# A nanobody against a 4Fe-4S ferredoxin, change by change

A phenylalanine on a loop of the target, a 4Fe-4S ferredoxin, sits among side chains from the nanobody's framework, CDR1 and CDR3. Every structure and binding outcome described here comes from computation, not experiment.

Target: MSEENEEEDLTRRRLLKLAERQKIKLPRGKVIIIKDRCKGCGFCIEFCPQGVLVQSEEFNALGYHPPKLVEEPPFKVCINCSFCTSICPEFAIFSIPLEEEEEKEYG

Starting nanobody: QVQLVETGGGLVQPGGSLRLSCTASGFTSSYSTENWVRQAPGKGLEWLSSIIVYIDMILYADSVKGRFTISRDNAKNTLYLQMNSLQPDDTAVYFCAKNDRYSYYYSETYWGQGTQVTVSS

Predicted starting complex, target first:
Amino acid sequence: MSEENEEEDLTRRRLLKLAERQKIKLPRGKVIIIKDRCKGCGFCIEFCPQGVLVQSEEFNALGYHPPKLVEEPPFKVCINCSFCTSICPEFAIFSIPLEEEEEKEYG
Amino acid sequence: QVQLVETGGGLVQPGGSLRLSCTASGFTSSYSTENWVRQAPGKGLEWLSSIIVYIDMILYADSVKGRFTISRDNAKNTLYLQMNSLQPDDTAVYFCAKNDRYSYYYSETYWGQGTQVTVSS
Repeated sequence: MSEENEEEDLTRRRLLKLAERQKIKLPRGKVIIIKDRCKGCGFCIEFCPQGVLVQSEEFNALGYHPPKLVEEPPFKVCINCSFCTSICPEFAIFSIPLEEEEEKEYG
Repeated sequence: QVQLVETGGGLVQPGGSLRLSCTASGFTSSYSTENWVRQAPGKGLEWLSSIIVYIDMILYADSVKGRFTISRDNAKNTLYLQMNSLQPDDTAVYFCAKNDRYSYYYSETYWGQGTQVTVSS
């Protein structure tokens, strides 16, 4: 067997393992953002344990950029830890559980 | 080099206990989540437990809640899974996985090689 065939087999096995890892299901949450309360401090973005909040490009009524949720399953997902709620001085962001039925819209 | 090494697997009888360890080396960030995941023969990967160290939050899958306990020793940079009341359907390869956040935009998941746990009489 050539080394090229072995390298292709190893690459295929890594891709199959990555696809399997994408099926890992953590408990999920979603965030509710009251955009016009946000004053752009960035605390929720910087300290999100899962790293799933980023600065949006939109402006709210106060002239600030509110956060938005950006996920990369299976691990970089909102897990409803509520830390964003705890750290926001303006009470502009909340986490709630993602219902299993919402995850399975096509179920 | 970044490395995760699981140890502590083996053969136990039903009702028995094991403690798995996952020792990390080469990581520079304290912003991480640490996870236990298992794969039973012929099955997919199943998430079991997570610890988010800097907010002291611990999560368990319903299938292991009350029987398994995640913990860590910060001085040894070691993650533990204490497994009690083991049953044959707990037989699996157990992996630790660390999602290491090295910036507020970027993270990467690292996996150990796994340790076999077999529960049979």

Numbering is sequential along each chain and follows no antibody scheme. That phenylalanine is target F75, surrounded by binder N35, V37, A97, T109 and W111. CDR2 covers target P49, I79, C81 and F83, while CDR3 reaches the helix around target E46. Each variant is built on the baseline, the best design up to that point, and all changes are in the binder.

## N35W and I52Y

N35 in CDR1 touches target F75, and I52 in CDR2 lies against target P49 and I79. Making both aromatic is predicted to be unfavorable for binding, so the baseline stays. The variant has no reliable pose, though crowding at either position is plausible.

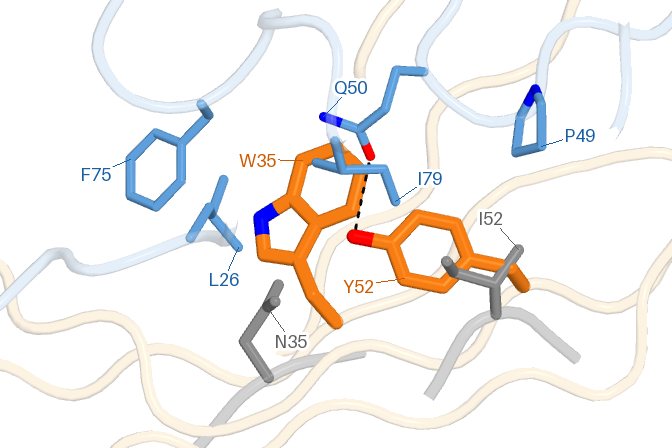
N35W and I52Y near target P49, F75 and I79, with old side chains in gray, new ones in orange and target residues in blue. The close-ups each come from a single predicted structure, whose polar contacts are dashed; the description keeps to bonds found in a majority of the models.

## T33I

T33 in CDR1 only grazes target P49 and Q50. Per the model, isoleucine here probably impairs recognition, and threonine stays. The complex is too uncertain to show why, but a small hydroxyl group may suit the neighboring glutamine better.

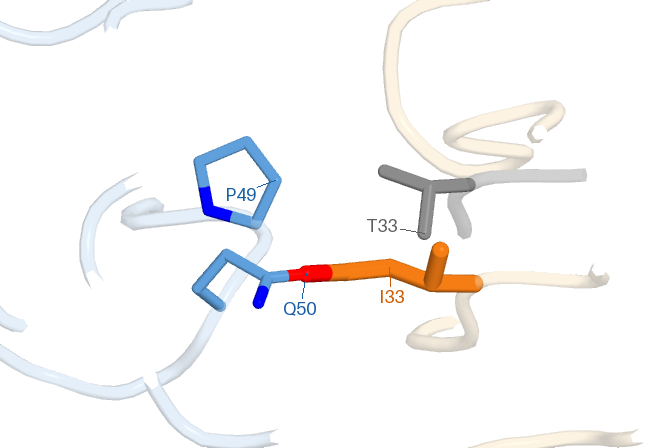
T33I beside target P49 and Q50.

## Y104P

Y104 in CDR3 rests on target E46. With proline in its place, modelled binding rises, and this becomes the baseline. P104 touches target I45 as well as E46. Its compact, nonpolar ring probably fits well against the helix and may also stiffen CDR3.

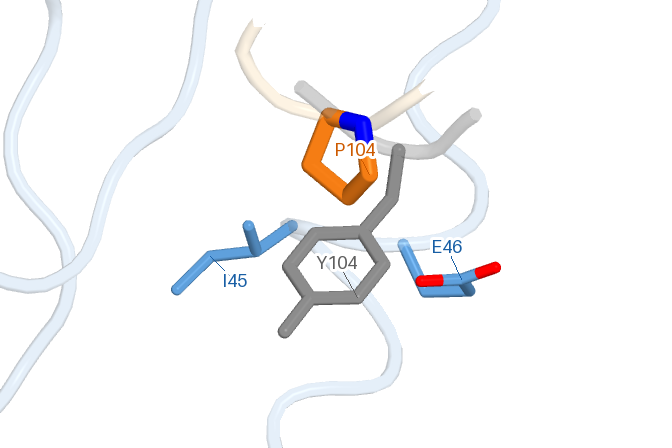
Y104P beside target I45 and E46.

## D56G and N99L

D56 in CDR2 has no consistent target contact, and N99 in CDR3 just brushes target F75 and K76. Predicted engagement intensifies with the pair, and both changes carry forward.

L99 packs against target Q50 and K76, and binder W111 trades target L15 for I24. Leucine could be covering the aliphatic parts of those polar side chains. G56 still has no steady partner, but it may contribute by relaxing the loop or removing a charge.

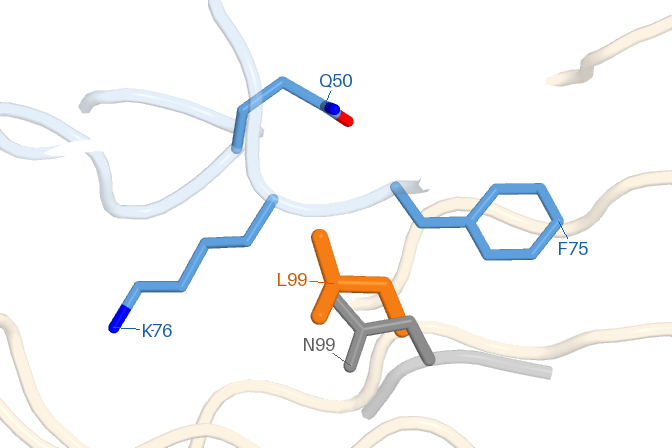
N99L among target Q50, F75 and K76.

## L99I and Y105D

L99 lies against target Q50 and K76, and Y105, also in CDR3, covers V54 on a target strand. The binder with both changes is expected to bind less avidly than the baseline and is set aside.

I99 keeps the same partners, whereas D105 hardly reaches V54. Other contacts rearrange, with binder N35 and A97 leaving target F75. Swapping a ring for a short carboxylate beside valine is a likely cost, though the altered branching at 99 may matter too.

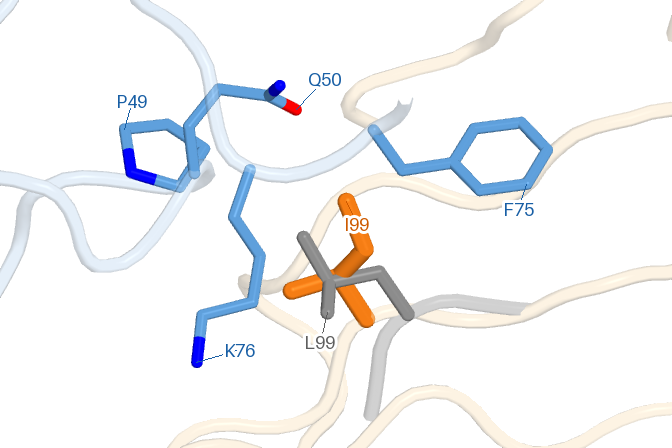
L99I near target Q50, F75 and K76.

## N35I

N35, against target F75, now becomes isoleucine. The computed verdict is probably a much worse binder, so asparagine stays. I35 still touches F75, but binder Y54 loses its hold on target F47 and P49, and W111 slips from target I24 to L15. A beta-branched, nonpolar residue here may disturb how the whole binding face sits.

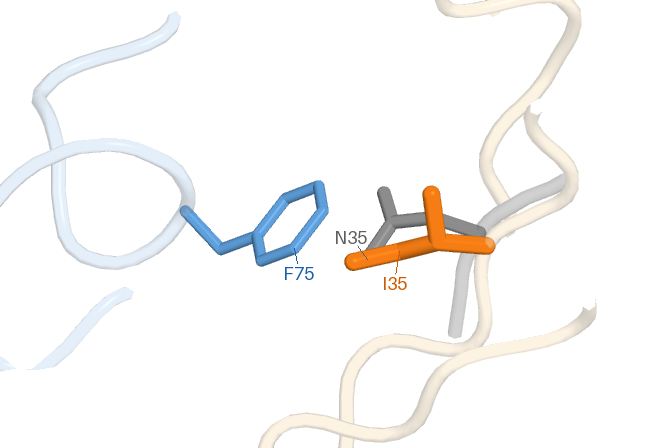
N35I beside target F75.

## Y54W and Y105K

Y54 in CDR2 hydrogen-bonds to the backbone of target F47 and leans on P49, while Y105 covers target V54. Together the changes are predicted to be strongly unfavorable, and neither is kept. No dependable pose emerges, so I cannot tell whether the bulkier indole, the new charge or both are responsible.

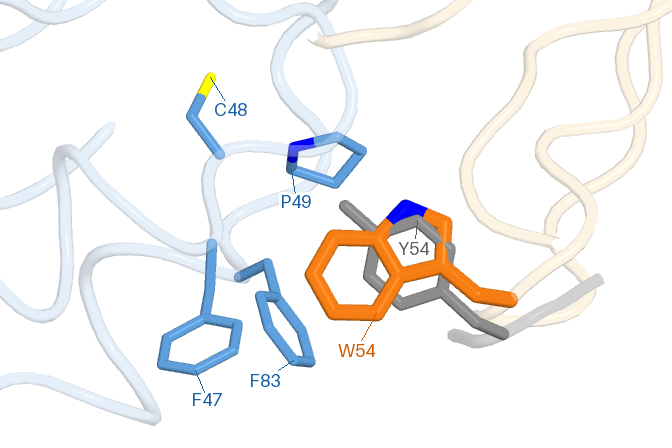
Y54W near target F47, P49 and F83.

## Y54K and I55L

Y54 contacts target F47 and P49, and its neighbor I55 spans target P49, C81 and F83. Per the model, this pair probably impairs recognition severely, and the baseline stands.

The nanobody shifts, leaving K54 without a steady partner and L55 touching only F83. This largely nonpolar patch presumably offers lysine little, and leucine may fit it less well than isoleucine.

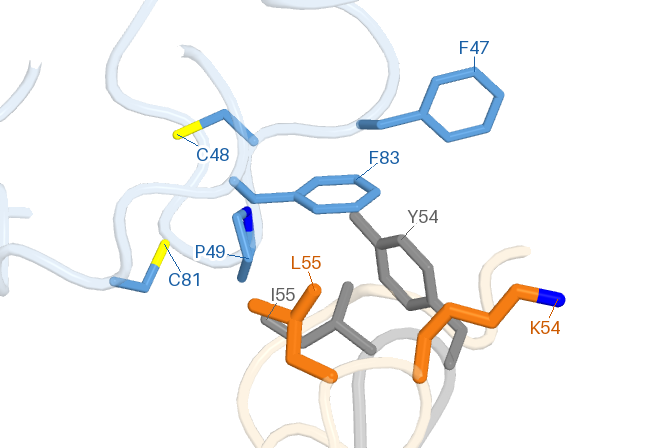
Y54K and I55L near target F47, P49, C81 and F83.

## T33H and A97P

In this baseline, T33 packs against target Q50 and hydrogen-bonds to it, while A97 at the base of CDR3 touches target F75. With both replaced, modelled binding drops sharply, and the variant is discarded. Its placement is uncertain. Histidine may be too large, or proline may distort the backbone leading into CDR3.

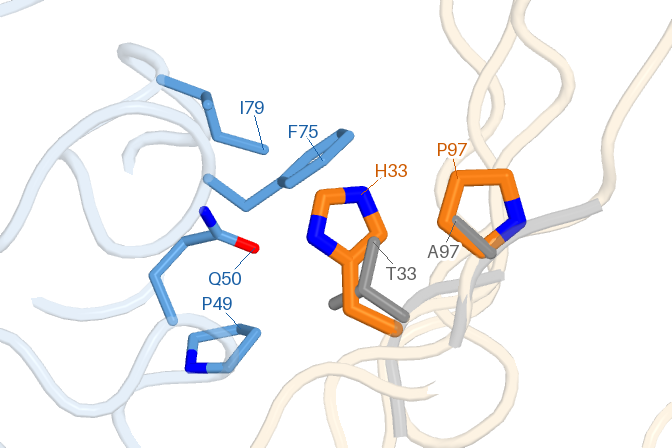
T33H and A97P near target P49, Q50 and F75.

## N35V

Valine takes the place of N35 against target F75. Predicted engagement wanes greatly, so N35 remains. There is no trustworthy pose to inspect, but the result echoes N35I and suggests that this position tolerates beta-branched hydrophobes poorly, despite its aromatic neighbor.

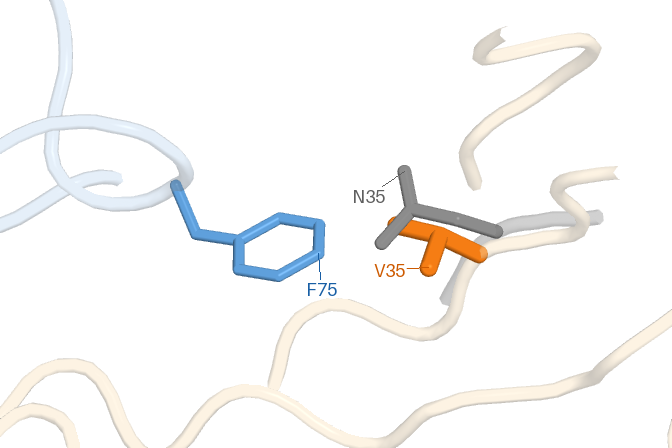
N35V beside target F75.

## Y54I and R101N

Y54 bonds to the backbone of target F47 and touches P49, while R101 in CDR3 hydrogen-bonds to the backbone of target E46 and C48. The binder with both changes is expected to bind more avidly than the baseline, and it takes over that role.

I54 keeps the P49 contact. N101 hydrogen-bonds to target K76 and the backbone of Q50. Binder Y31 also gains packing on target F47, and S107 on target K76. Shorter side chains may let both loops settle more snugly, although neither change can take the credit alone.

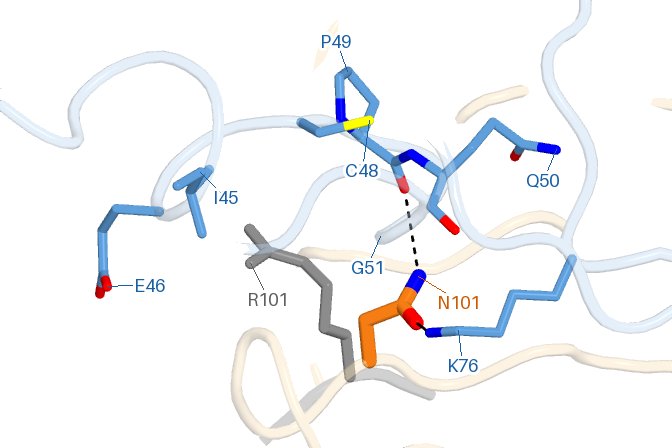
R101N near target E46, C48, Q50 and K76.

## I54R and N101R

I54 rests on target P49, and N101 bridges target Q50 and K76. With arginine at both positions, the prediction reads as probably a worse binder, and the baseline is unchanged.

R101 bonds to the backbone of target I45, E46 and C48, but R54 finds no stable contact. Those bonds apparently do not make up for losing the P49 packing and the asparagine bridge.

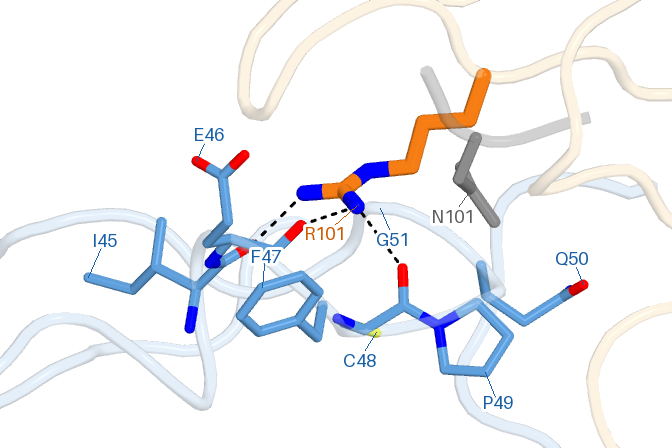
N101R near target I45, E46, C48 and G51.

## Y31L

Y31 in CDR1 now lies across target F47, C48 and P49. Leucine here is predicted to be unfavorable and is not kept. L31 reaches only F47, while binder I55 loses target P49 and N101 loses its bond to target Q50. The broad ring probably helps seat the other loops as well as covering this patch.

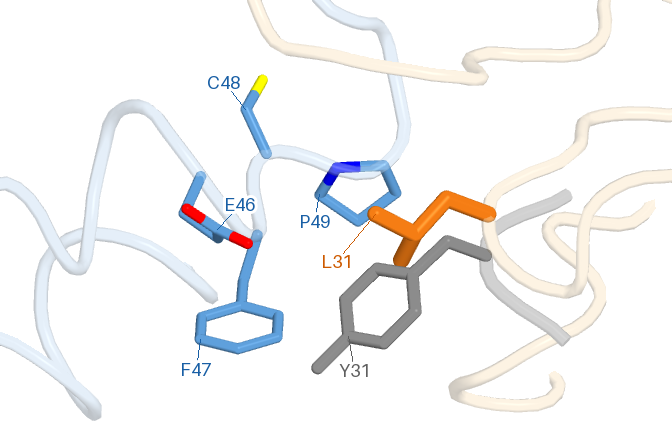
Y31L beside target F47, C48 and P49.

## N101E

N101, which bonds to target K76 and the Q50 backbone, becomes glutamate. Per the model, this probably does great harm to recognition, so asparagine stays.

One might expect a salt bridge to K76, but E101 only touches target G51. The pose shifts, and binder L45 leaves target E20 and R21. Glutamate is longer and lacks the side-chain hydrogen-bond donors of asparagine and arginine, which may make it a poor match for nearby backbone carbonyls.

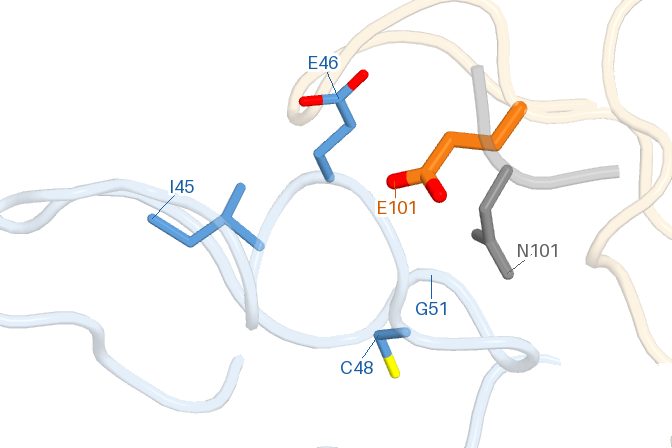
N101E near target I45, E46, C48 and G51, with the old binder superimposed on the new pose.

## Y31F and P104I

Y31 covers target F47, C48 and P49, and P104 sits on target I45. Computed engagement falls steeply with this pair, and both changes are dropped.

In a shifted pose, F31 touches target F47 and F83, and I104 still meets I45. Binder V37 and L45 lose contacts with target I24, E20 and R21. The missing hydroxyl, the loss of proline's rigidity or both could underlie the movement.

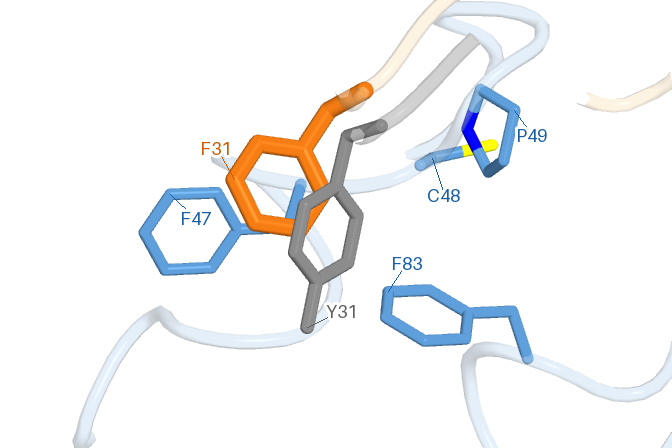
Y31F near target F47, C48, P49 and F83.

## L99V and Y105S

L99 now packs against target F75 and K76, while Y105 covers target V54 and bonds to the backbone of Q55. The binder with both shortened is expected to bind less avidly than the baseline and is not adopted.

V99 retains only F75, and S105 has no lasting contact. Binder N101 also loses its hydrogen bonds, and I54 leaves target P49. The larger side chains probably help hold CDR3 where its polar contacts can form.

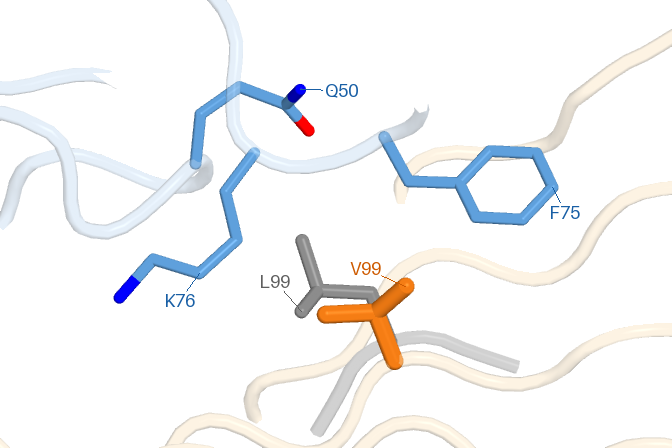
L99V near target Q50, F75 and K76.

## The design with Y54I, D56G, N99L, R101N and Y104P

The best design overall carries these five changes. Its predicted binding is far better than the starting nanobody's, and its interface is modelled with confidence.

Final nanobody: QVQLVETGGGLVQPGGSLRLSCTASGFTSSYSTENWVRQAPGKGLEWLSSIIVIIGMILYADSVKGRFTISRDNAKNTLYLQMNSLQPDDTAVYFCAKLDNYSPYYSETYWGQGTQVTVSS

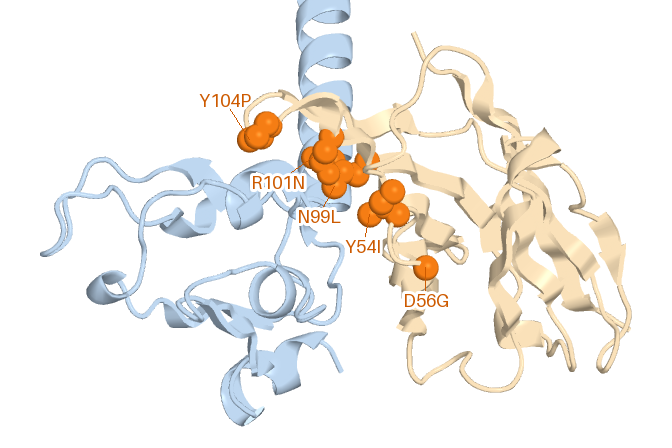
The whole final complex, with the target in pale blue, the binder in pale orange and side chains that differ from the start as orange spheres.

## What this target wants from a binder

The predictions favor enclosing target F75 with binder N35, V37, A97, L99, T109 and W111. Alongside, framework L45, W47 and W111 cover the target stretch from E20 to P27. On the patch formed by target P49, I79, C81 and F83, the favored design presents nonpolar I52, I54, I55, M57 and L59, with tyrosine at binder position 31 spanning target F47 to P49.

Target Q50 and K76 appear to suit short, neutral hydrogen-bonding partners, here binder T33, N101 and S107. The predictions also favor proline at 104 against target I45, and tyrosine at 105 over target V54.

They argue against beta-branched hydrophobes at binder position 35, isoleucine at 33, leucine at 31 and glutamate at 101. Charged residues at 54, small or charged ones at 105 and extra bulk at 35 or 52 also look worth avoiding, although that evidence comes only from paired changes.